# Reading a Nanobody Interface on HypA, One Replacement at a Time

A single leucine on a helix gives this site its character. Three large aromatic side chains from the binder meet on it, while glutamates and aspartates crowd the surface around it. A binder here has to satisfy a greasy centre and an acidic rim at once.

The target is the hydrogenase maturation factor HypA from unclassified Quinella, a member of a protein family that helps deliver nickel to hydrogenase enzymes. The binder is a nanobody, a single antibody domain that reaches its target mainly through three loops, CDR1, CDR2 and CDR3.

Target sequence: MHEVTLAENILSIALETAEKNHAAKVFKVGLTLGELAGVEVEALTLAFDVLKEDTPAKDAELVIKRVPISATCNKCGKTFQLERYNFFCPNCDGVLILQSGRELLVDFVDCD

Starting nanobody: EVQLVESGGGLVQAGGSLRLSCVASGIGASLDFMAWYRQPPGNERDWVATILGDRLLYADSVKGRFTVSRDNAKNTLYLQMNSLEPEDTATYYCWDPDKNIWGQGTLVTVSS

Predicted structure:
Amino acid sequence: MHEVTLAENILSIALETAEKNHAAKVFKVGLTLGELAGVEVEALTLAFDVLKEDTPAKDAELVIKRVPISATCNKCGKTFQLERYNFFCPNCDGVLILQSGRELLVDFVDCD
Amino acid sequence: EVQLVESGGGLVQAGGSLRLSCVASGIGASLDFMAWYRQPPGNERDWVATILGDRLLYADSVKGRFTVSRDNAKNTLYLQMNSLEPEDTATYYCWDPDKNIWGQGTLVTVSS
């Protein structure tokens, strides 16, 4: 995923939210990122910092919550938290079905 | 694969100037989104500047003294450092955020 494009979208959401609420400034933008979202947090933050400069969000902090990879076996039904996605159940010969880890969403915009 | 090689570091008197170079090579190398970082002796790596397209952002500690530029024909990113202070002593790195690739660093020592 291209972090610059994502930062543009996040900033757009933040600015639209501020406009709808008649806010003069954005202070924080909360973001939920799954570990499988393919996003480098530092790169995203650098891009956001450049793009926000001439906007009401120029002083905004990007607040990031990471979501671990969670997958459930289609055979034994057990759920595992993984460091990287693997198709194979560690408990049996079943296949793991992803439950979480691909999240990419703006949770909140803190503006006034 | 992309490689970044910094050069131009050295020993300089306080108040002096240096220009650092970061040469990008390999398939897919691009200077559109780049950053300069520095690591003072015994300390963590600190952000110095970001370039994204035609946009530039600088750390407060270097504003007015440091300038980022690029020469796309030479595939080279520059950091012009003027009015150097002993606090600018560090190993300087360029970073490609899109590819998460760092250079090896070039040492700048500013003596009083």
């Amino acid at each position: 995923m291209h972090e610059v494009t994502l930062a543009e979208n996040i900033l757009s959401i933040a600015l639209e939210t501020a406009e709808k609420n008649h806010a003069a400034k954005v202070f924080k933008v909360g973001l939920t990122l799954g570990e499988l979202a393919g996003v480098e947090v530092e790169a995203l933050t650098l891009a956001f910092d450049v793009l926000k400069e001439d906007t009401p969000a120029k002083d905004a902090e990007l607040v990031i919550k990471r979501v671990p990879i969670s997958a459930t076996c289609n055979k034994c039904g057990k759920t595992f938290q993984l460091e990287r996605y693997n198709f194979f159940c560690p408990n049996c010969d079943g296949v793991l079905i992803l439950q979480s880890g691909r999240e990419l969403l703006v949770d909140f915009v803190d503006c006034d | 694969e992309v490689q970044l090689v910094e050069s131009g570091g050295g020993l300089v008197q306080a108040g002096g100037s240096l220009r650092l170079s970061c040469v990008a090579s390999g398939i897919g190398a691009s200077l559109d989104f780049m950053a300069w970082y520095r690591q003072p002796p015994g300390n963590e790596r600190d952000w110095v500047a970001t370039i994204l397209g035609d946009r530039l952002l600088y750390a407060d500690s270097v504003k007015g003294r440091f300038t980022v530029s690029r020469d796309n024909a030479k595939n080279t990113l520059y950091l012009q450092m003027n009015s150097l202070e002993p606090e600018d002593t560090a190993t300087y790195y360029c970073w490609d955020p899109d590819k998460n690739i760092w250079g090896q660093g070039t040492l700048v020592t500013v003596s009083s």

Residue numbers simply count along each chain as shown, so they differ from the usual antibody schemes.

The central leucine is the target's Leu46. In the starting design, the binder's Phe33 (CDR1), Trp47 (framework) and Trp95 (CDR3) all pack against it. CDR2 covers the neighbouring stretch: Leu52 lies on the target's Val4, Val50 and Leu51, while Thr50 and Arg55 touch Val50. At the edge, the binder's Tyr37 hydrogen-bonds to the target's Glu42.

Everything here, structures and changes in binding alike, is a computer model's prediction; none of it has been observed in an experiment.

Each variant below is built from the best design so far and compared with it.

## 1. Thr50Arg

Q: Is Thr50Arg predicted to favour binding or disfavour it?

A: It disfavours it, by a large predicted margin, so Thr50 stays. This CDR2 threonine packs against the target's Val50. With arginine there, the model no longer settles on a reliable placement of the nanobody, so no new contacts can be read. A likely reason is size: arginine is far bulkier than threonine, and the space beside Val50 may be tight.

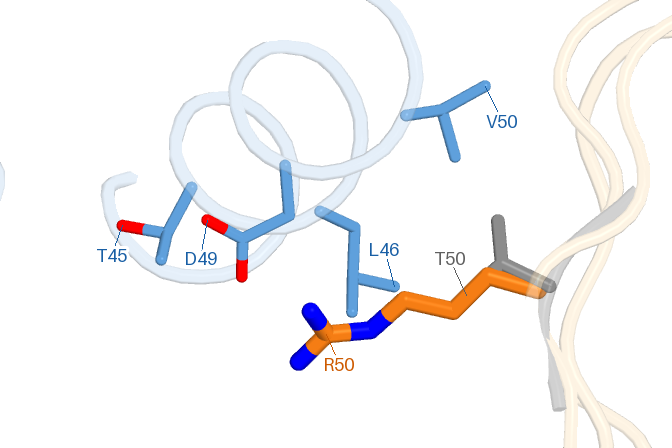
Thr50Arg laid onto the earlier design's pose, with the old side chain in gray, the new one in orange and the target's Thr45, Leu46, Asp49 and Val50 in blue. Dashes in these pictures mark polar contacts in a single prediction; the description keeps to bonds found in a majority of the models.

## 2. Leu57Lys

Q: Does Leu57Lys weaken the predicted interaction between the binder and the target?

A: No, the interaction is essentially unaffected in the prediction, and the best design so far keeps Leu57. In CDR2, this leucine packs on the target's Asp49, Val50 and Glu53. Lysine gives up Val50 but gains a salt bridge with Glu53 and a hydrogen bond to the backbone of Asp49. It also brings its positive charge close to the target's Lys52. The gains and losses plausibly cancel.

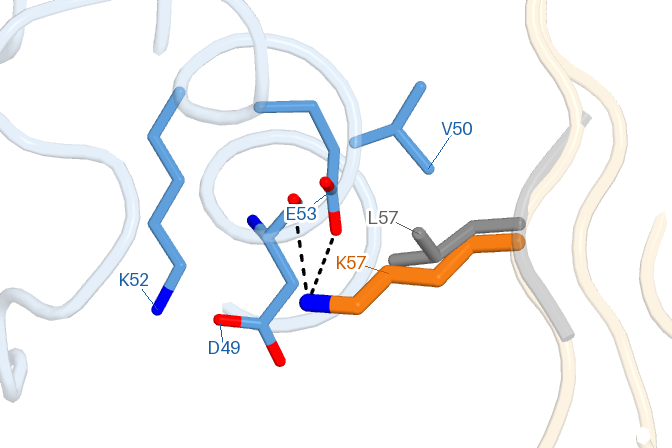
Leu57Lys in close-up, with the target's Asp49, Val50, Lys52 and Glu53.

## 3. Ala35Ile

Q: Which better describes the Ala35Ile variant: a stronger predicted binder than the best design so far, or a weaker one?

A: A much weaker one, according to the prediction, so the alanine remains. Ala35, in CDR1, makes only marginal contact with the target's Leu46. With isoleucine, the model finds no dependable arrangement of the two proteins. Both side chains are nonpolar, so added bulk is the more likely problem: a small residue may be what lets the larger ones nearby reach Leu46.

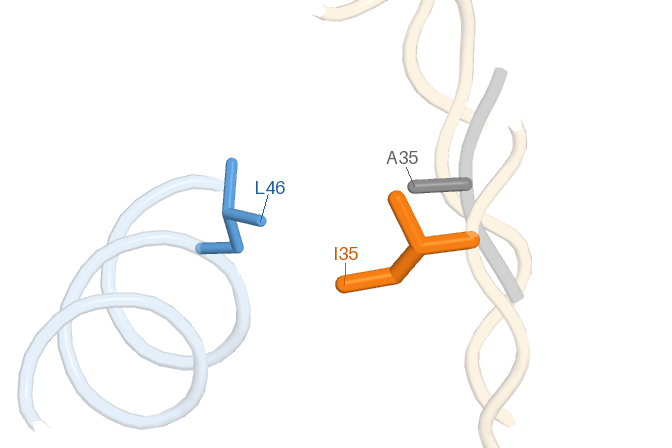
Ala35Ile in close-up, with the target's Leu46.

## 4. Arg55Gly/Pro97Val

Q: Is Arg55Gly/Pro97Val predicted to favour binding or disfavour it?

A: Neither, it seems; predicted binding is about level, and the best design so far is unchanged. In CDR2, Arg55 packs on the target's Val50, and glycine scarcely reaches it. In CDR3, valine keeps proline's contact with the target's Ala43. Elsewhere, the binder's Leu52 picks up the target's Ala47 while Leu57 loses Val50. Since the two replacements come together, their separate effects stay hidden.

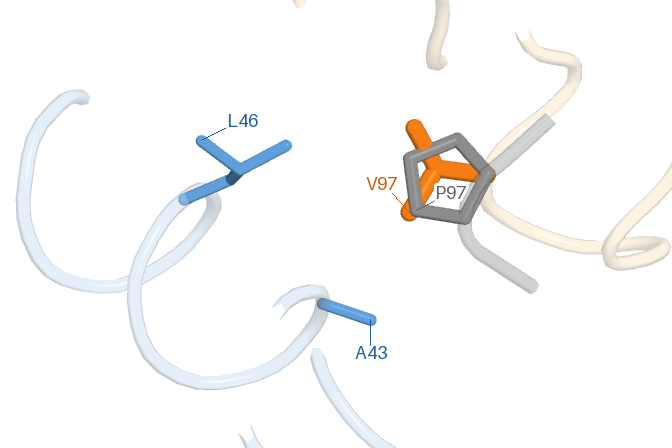
The Pro97Val half of the variant, with the target's Ala43 and Leu46.

## 5. Phe33Ile

Q: Does Phe33Ile weaken the predicted interaction between the binder and the target?

A: Yes, it weakens it greatly in the prediction, and Phe33 is kept. This CDR1 phenylalanine spreads over the target's Val4, Leu46 and Ala47, all nonpolar. Isoleucine is nonpolar too, yet the model loses its reliable placement of the binder. The probable difference is the broad aromatic ring, which can cover more of this patch than a smaller branched chain.

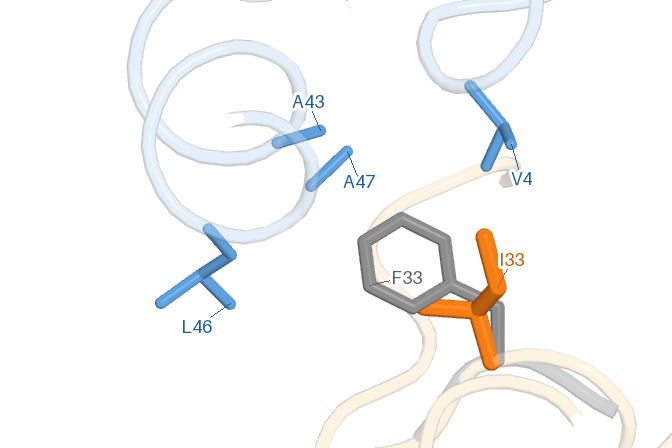
Phe33Ile laid onto the earlier design's pose, with the target's Val4, Ala43, Leu46 and Ala47.

## 6. Thr50Ile

Q: Which better describes the Thr50Ile variant: a stronger predicted binder than the best design so far, or a weaker one?

A: A far weaker one, by prediction; threonine stays at position 50. One might expect isoleucine to suit the target's Val50, since both are greasy. Instead the modelled complex becomes unreliable, leaving no contacts to interpret. Isoleucine is somewhat larger than threonine, so a tight fit remains a possible reason, though the contacts themselves don't settle it.

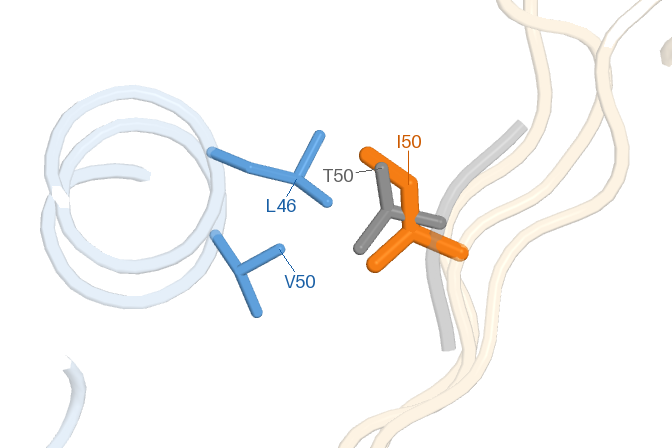
Thr50Ile in close-up, with the target's Leu46 and Val50.

## 7. Pro97Gln

Q: Is Pro97Gln predicted to favour binding or disfavour it?

A: It disfavours it strongly in the prediction, so Pro97 is retained. The proline sits in CDR3 and rests on the target's Ala43. With glutamine, the model offers no trustworthy pose. Glutamine is polar, and a plausible reading is that it suits a nonpolar neighbour like Ala43 poorly. Valine, which is nonpolar, keeps that contact in the earlier paired variant.

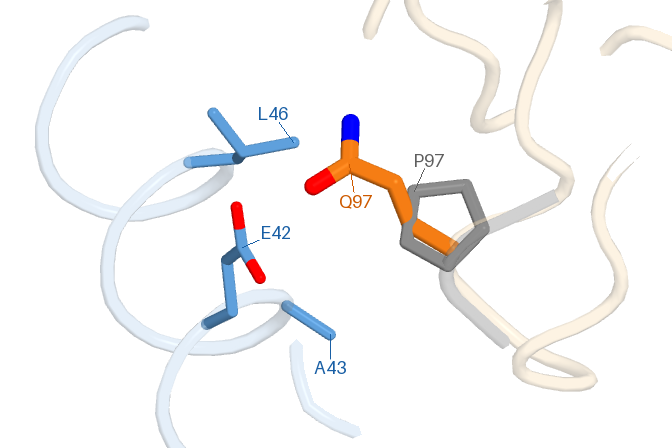
Pro97Gln laid onto the earlier design's pose, with the target's Glu42, Ala43 and Leu46.

## 8. Asn100Leu

Q: Does Asn100Leu weaken the predicted interaction between the binder and the target?

A: No, the interaction tightens in the prediction, and this variant becomes the best design so far. Asn100, near the end of CDR3, only grazes the target's Glu40. Leucine packs against it properly. A leucine can't pair with glutamate's charge, so the likely benefit is the extra contact its larger nonpolar side chain makes with the rest of the glutamate side chain.

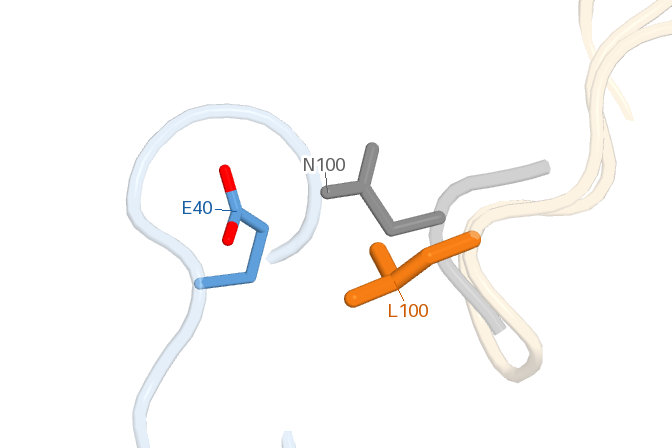
Asn100Leu in close-up, with the target's Glu40.

## 9. Leu57Arg

Q: Which better describes the Leu57Arg variant: a stronger predicted binder than the best design so far, or a weaker one?

A: Neither; it is predicted to bind equivalently, and Leu57 is carried forward. Arginine keeps leucine's packing on the target's Asp49, Val50 and Glu53 and adds salt bridges with both acids. Meanwhile, the binder's Asp98 loses its packing on the target's Met1. That loss may offset part of the gain. Salt bridges at a surface also tend to pay back little, because water must be stripped from the charges first.

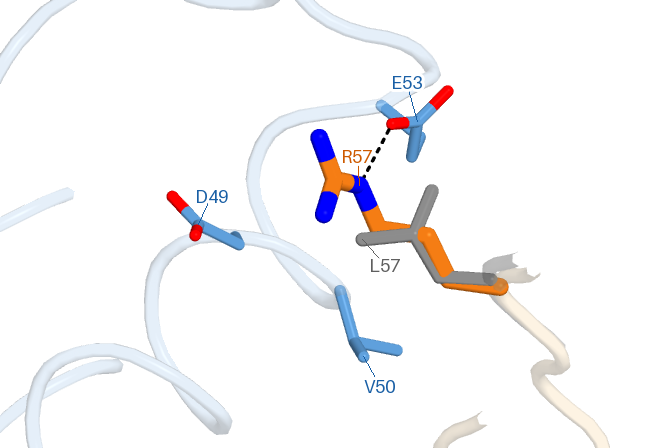
Leu57Arg in close-up, with the target's Asp49, Val50 and Glu53.

## 10. Leu52Met/Arg55Gly

Q: Is Leu52Met/Arg55Gly predicted to favour binding or disfavour it?

A: It disfavours it by a wide predicted margin, and neither replacement is kept. Leu52 packs on the target's Val4, Val50 and Leu51, and Arg55 on Val50. With both changed, the modelled placement can't be relied on. Arg55Gly is tolerated alongside Pro97Val in an earlier design, which throws some suspicion on Leu52Met, but nothing here isolates it.

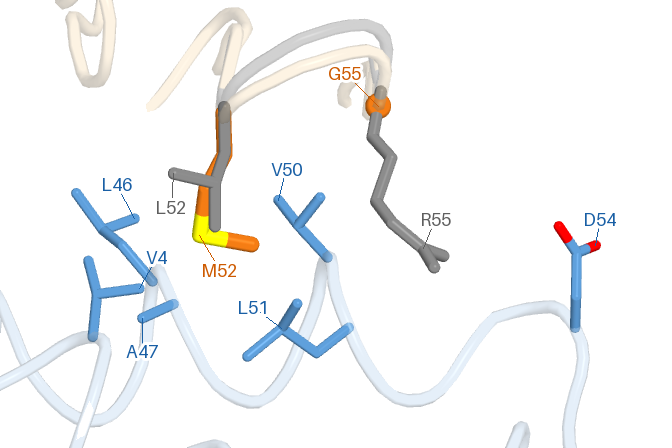
Leu52Met/Arg55Gly laid onto the earlier design's pose, with the target's Val4, Leu46, Ala47, Val50, Leu51 and Asp54.

## 11. Arg55Lys/Pro97Ala

Q: Does Arg55Lys/Pro97Ala weaken the predicted interaction between the binder and the target?

A: No, the prediction has it tightening, and the pair joins the best design so far. Lys55 still packs on the target's Val50, with its positive charge preserved. Ala97 makes less contact with the target's Ala43, but the binder's Phe33 now packs there. The binder's Asp98 also no longer sits near the like-charged Glu3 of the target, which may help. The credit can't be divided between the two replacements.

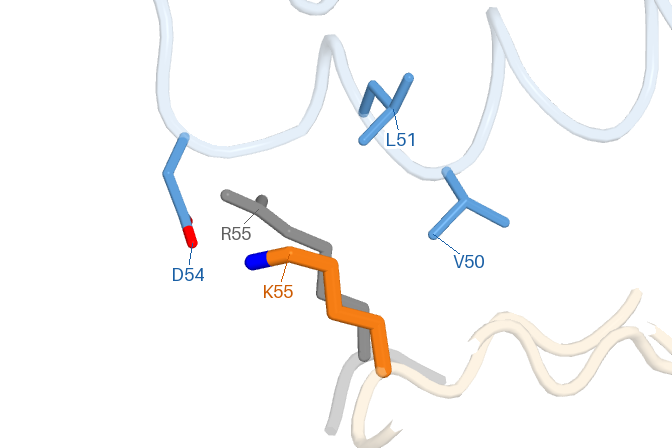
The Arg55Lys half of the variant, with the target's Val50, Leu51 and Asp54.

## 12. Thr50Trp

Q: Which better describes the Thr50Trp variant: a stronger predicted binder than the best design so far, or a weaker one?

A: A much weaker one, the model predicts, so Thr50 holds its place. Tryptophan is the largest side chain of all, and again no reliable pose emerges beside the target's Val50. Arginine, isoleucine and tryptophan differ in charge and shape, but all are larger than threonine. Limited room is the simplest inference that fits all three.

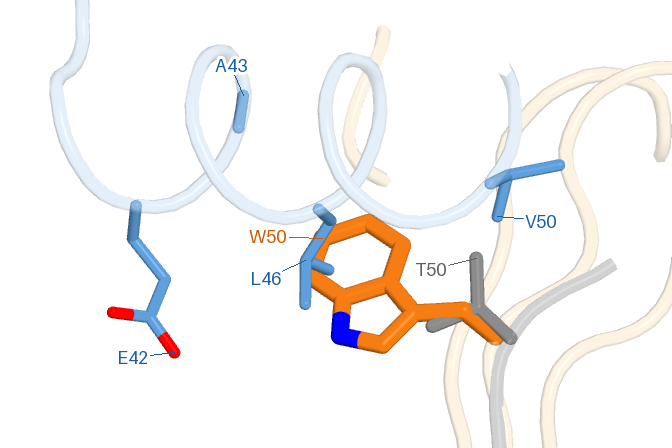
Thr50Trp laid onto the earlier design's pose, with the target's Glu42, Ala43, Leu46 and Val50.

## 13. Leu52Ala

Q: Is Leu52Ala predicted to favour binding or disfavour it?

A: It disfavours it, with a large predicted loss; Leu52 stays. In the best design so far, this leucine packs on the target's Val4, Ala47, Val50 and Leu51. Alanine leaves the model without a dependable pose. Alanine is nonpolar but short, so it probably can't fill the space among those four residues.

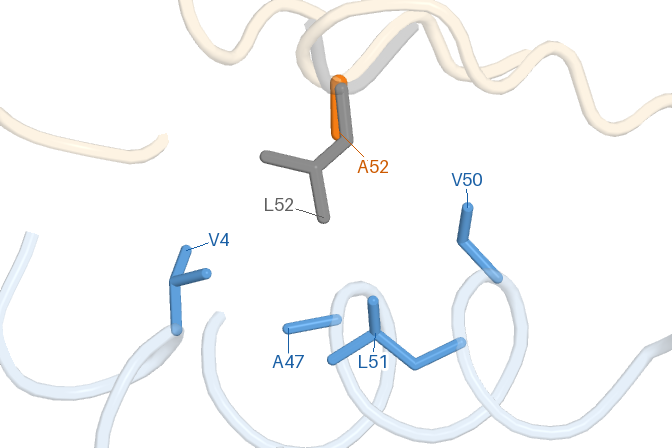
Leu52Ala laid onto the earlier design's pose, with the target's Val4, Ala47, Val50 and Leu51.

## 14. Leu100Asn

Q: Does Leu100Asn weaken the predicted interaction between the binder and the target?

A: Yes, it plainly weakens it in the prediction, and Leu100 is kept. This replacement restores the starting residue in an otherwise improved design. Leucine's packing on the target's Glu40 shrinks to a glancing touch. The result mirrors Asn100Leu, which supports the inference that the larger nonpolar side chain is useful here.

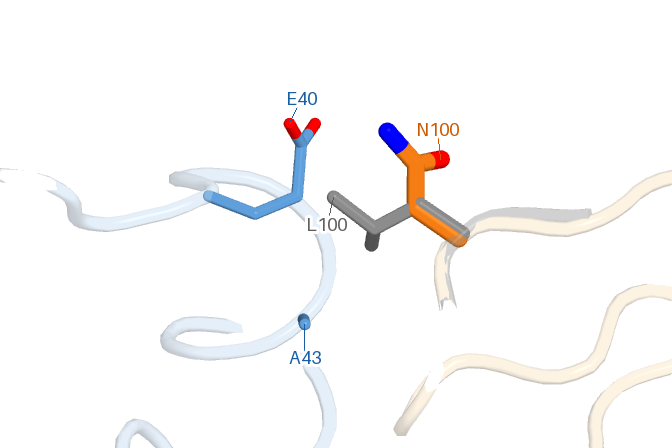
Leu100Asn in close-up, with the target's Glu40 and Ala43.

## 15. Leu52Tyr

Q: Which better describes the Leu52Tyr variant: a stronger predicted binder than the best design so far, or a weaker one?

A: A far weaker one in the prediction, so leucine remains at position 52. Here the contacts can be read: tyrosine still packs on the target's Val4, Val50 and Leu51, but loses Ala47. The binder's Phe33 also loses Ala43. Tyrosine's bulk may disturb the fit, although these losses look modest beside so large a predicted drop and don't fully explain it.

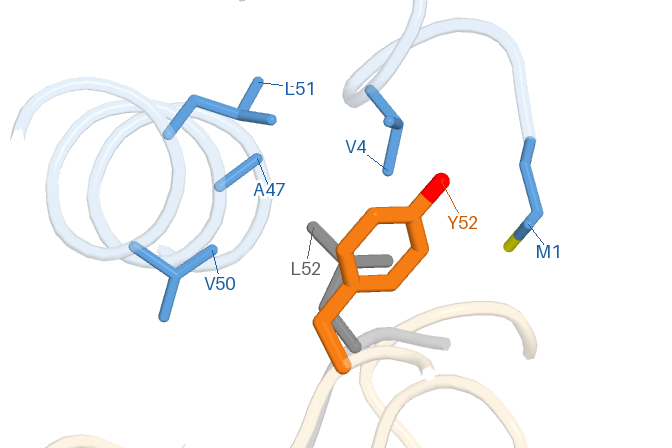
Leu52Tyr in close-up, with the target's Met1, Val4, Ala47, Val50 and Leu51.

## 16. Gly53Arg

Q: Is Gly53Arg predicted to favour binding or disfavour it?

A: It favours it, and the variant becomes the best design so far. Gly53, in CDR2, has no lasting contact with the target. Arginine reaches the target's Glu8 and forms a salt bridge. The likely reason is opposite charge: a position that contributes nothing directly gains an attractive partner, without giving up an existing contact of its own.

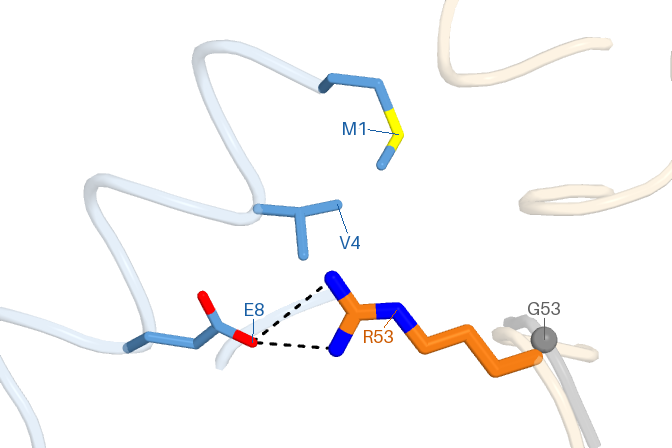
Gly53Arg in close-up, with the target's Met1, Val4 and Glu8.

## 17. Arg53Tyr/Leu100Ile

Q: Does Arg53Tyr/Leu100Ile weaken the predicted interaction between the binder and the target?

A: Yes, the prediction is plainly weaker, and both earlier residues stay. Tyr53 packs on the target's Met1, as Phe33 now does too, but the salt bridge with Glu8 is gone. Ile100 still packs on the target's Glu40. Losing the charge pair is the most visible cost, yet with two replacements made together, the blame can't be assigned with certainty.

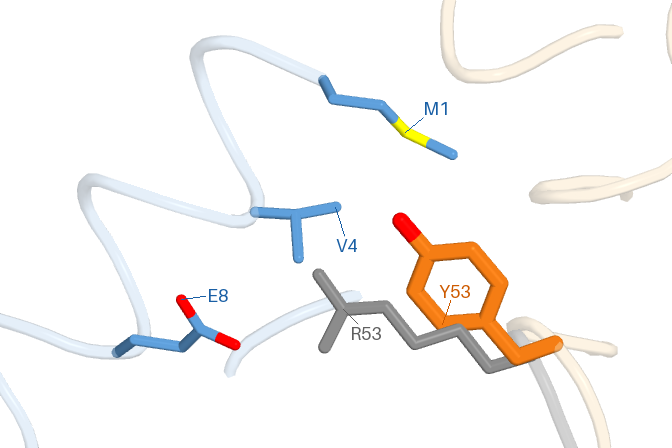
The Arg53Tyr half of the variant, with the target's Met1, Val4 and Glu8.

## 18. Leu52Ser/Leu100Phe

Q: Which better describes the Leu52Ser/Leu100Phe variant: a stronger predicted binder than the best design so far, or a weaker one?

A: A much weaker one, by prediction, and neither replacement is adopted. The model gives no reliable pose, so the fate of Leu52's nonpolar contacts and of Leu100's packing on the target's Glu40 is unknown. Serine is small and polar, a poor match for the greasy residues around position 52. Phe100 might contribute to the loss as well; this variant can't tell.

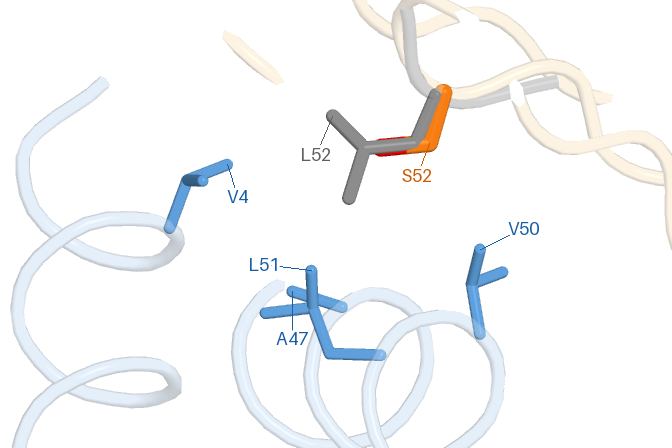
The Leu52Ser half of the variant laid onto the earlier design's pose, with the target's Val4, Ala47, Val50 and Leu51.

## The overall best design

The best design overall is the Gly53Arg variant, which also carries Arg55Lys, Pro97Ala and Asn100Leu. Its predicted binding is far better than the starting nanobody's, though the modelled interface earns only moderate confidence.

Final nanobody: EVQLVESGGGLVQAGGSLRLSCVASGIGASLDFMAWYRQPPGNERDWVATILRDKLLYADSVKGRFTVSRDNAKNTLYLQMNSLEPEDTATYYCWDADKLIWGQGTLVTVSS

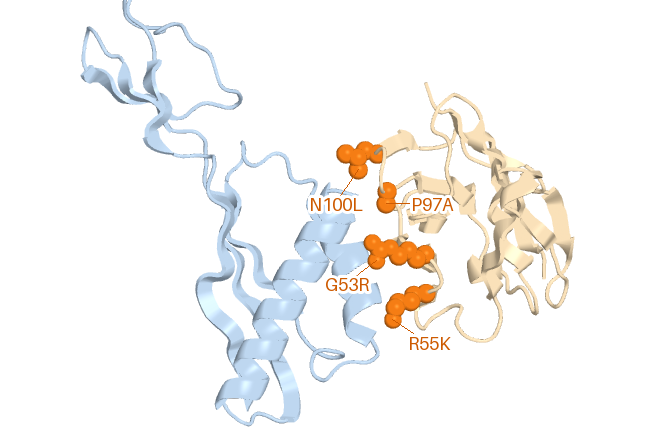
The whole final complex, with the target in pale blue, the binder in pale orange and the side chains that differ from the start as orange spheres.

## What this target wants from a binder

The predictions favour a nonpolar core held with little slack. Phe33 covers the target's Val4, Ala43, Leu46 and Ala47, and its replacement by isoleucine is predicted to be costly. Leu52 fills the space among Val4, Ala47, Val50 and Leu51. Alanine and tyrosine each fare far worse there alone, and methionine and serine do so in paired variants. Trp47 and Trp95 also pack on Leu46, but they are never varied, so their importance is inferred from contacts only.

Close to that core, small residues are favoured. Thr50 tolerates none of the three larger side chains tried, and Ala35 doesn't accept isoleucine. At position 97, glutamine is strongly disfavoured, while valine and alanine are acceptable in paired variants, which points towards something compact and nonpolar.

The acidic rim offers a different opportunity. Arg53 gains by pairing with the target's Glu8, where glycine makes no steady contact. Positive charge isn't a universal remedy, however: lysine or arginine at position 57 forms salt bridges, yet neither is predicted to improve on leucine. Lys55 belongs to a favourable pair, but its own share is unknown.

At position 100, leucine is favoured over asparagine in both directions of the exchange, through packing on the target's Glu40. Isoleucine and phenylalanine appear there only in weaker paired variants, so neither is settled.

The overall advice is to preserve the snug nonpolar centre, avoid bulk at positions 35 and 50, and look for added charge where the binder has an idle position facing an acid.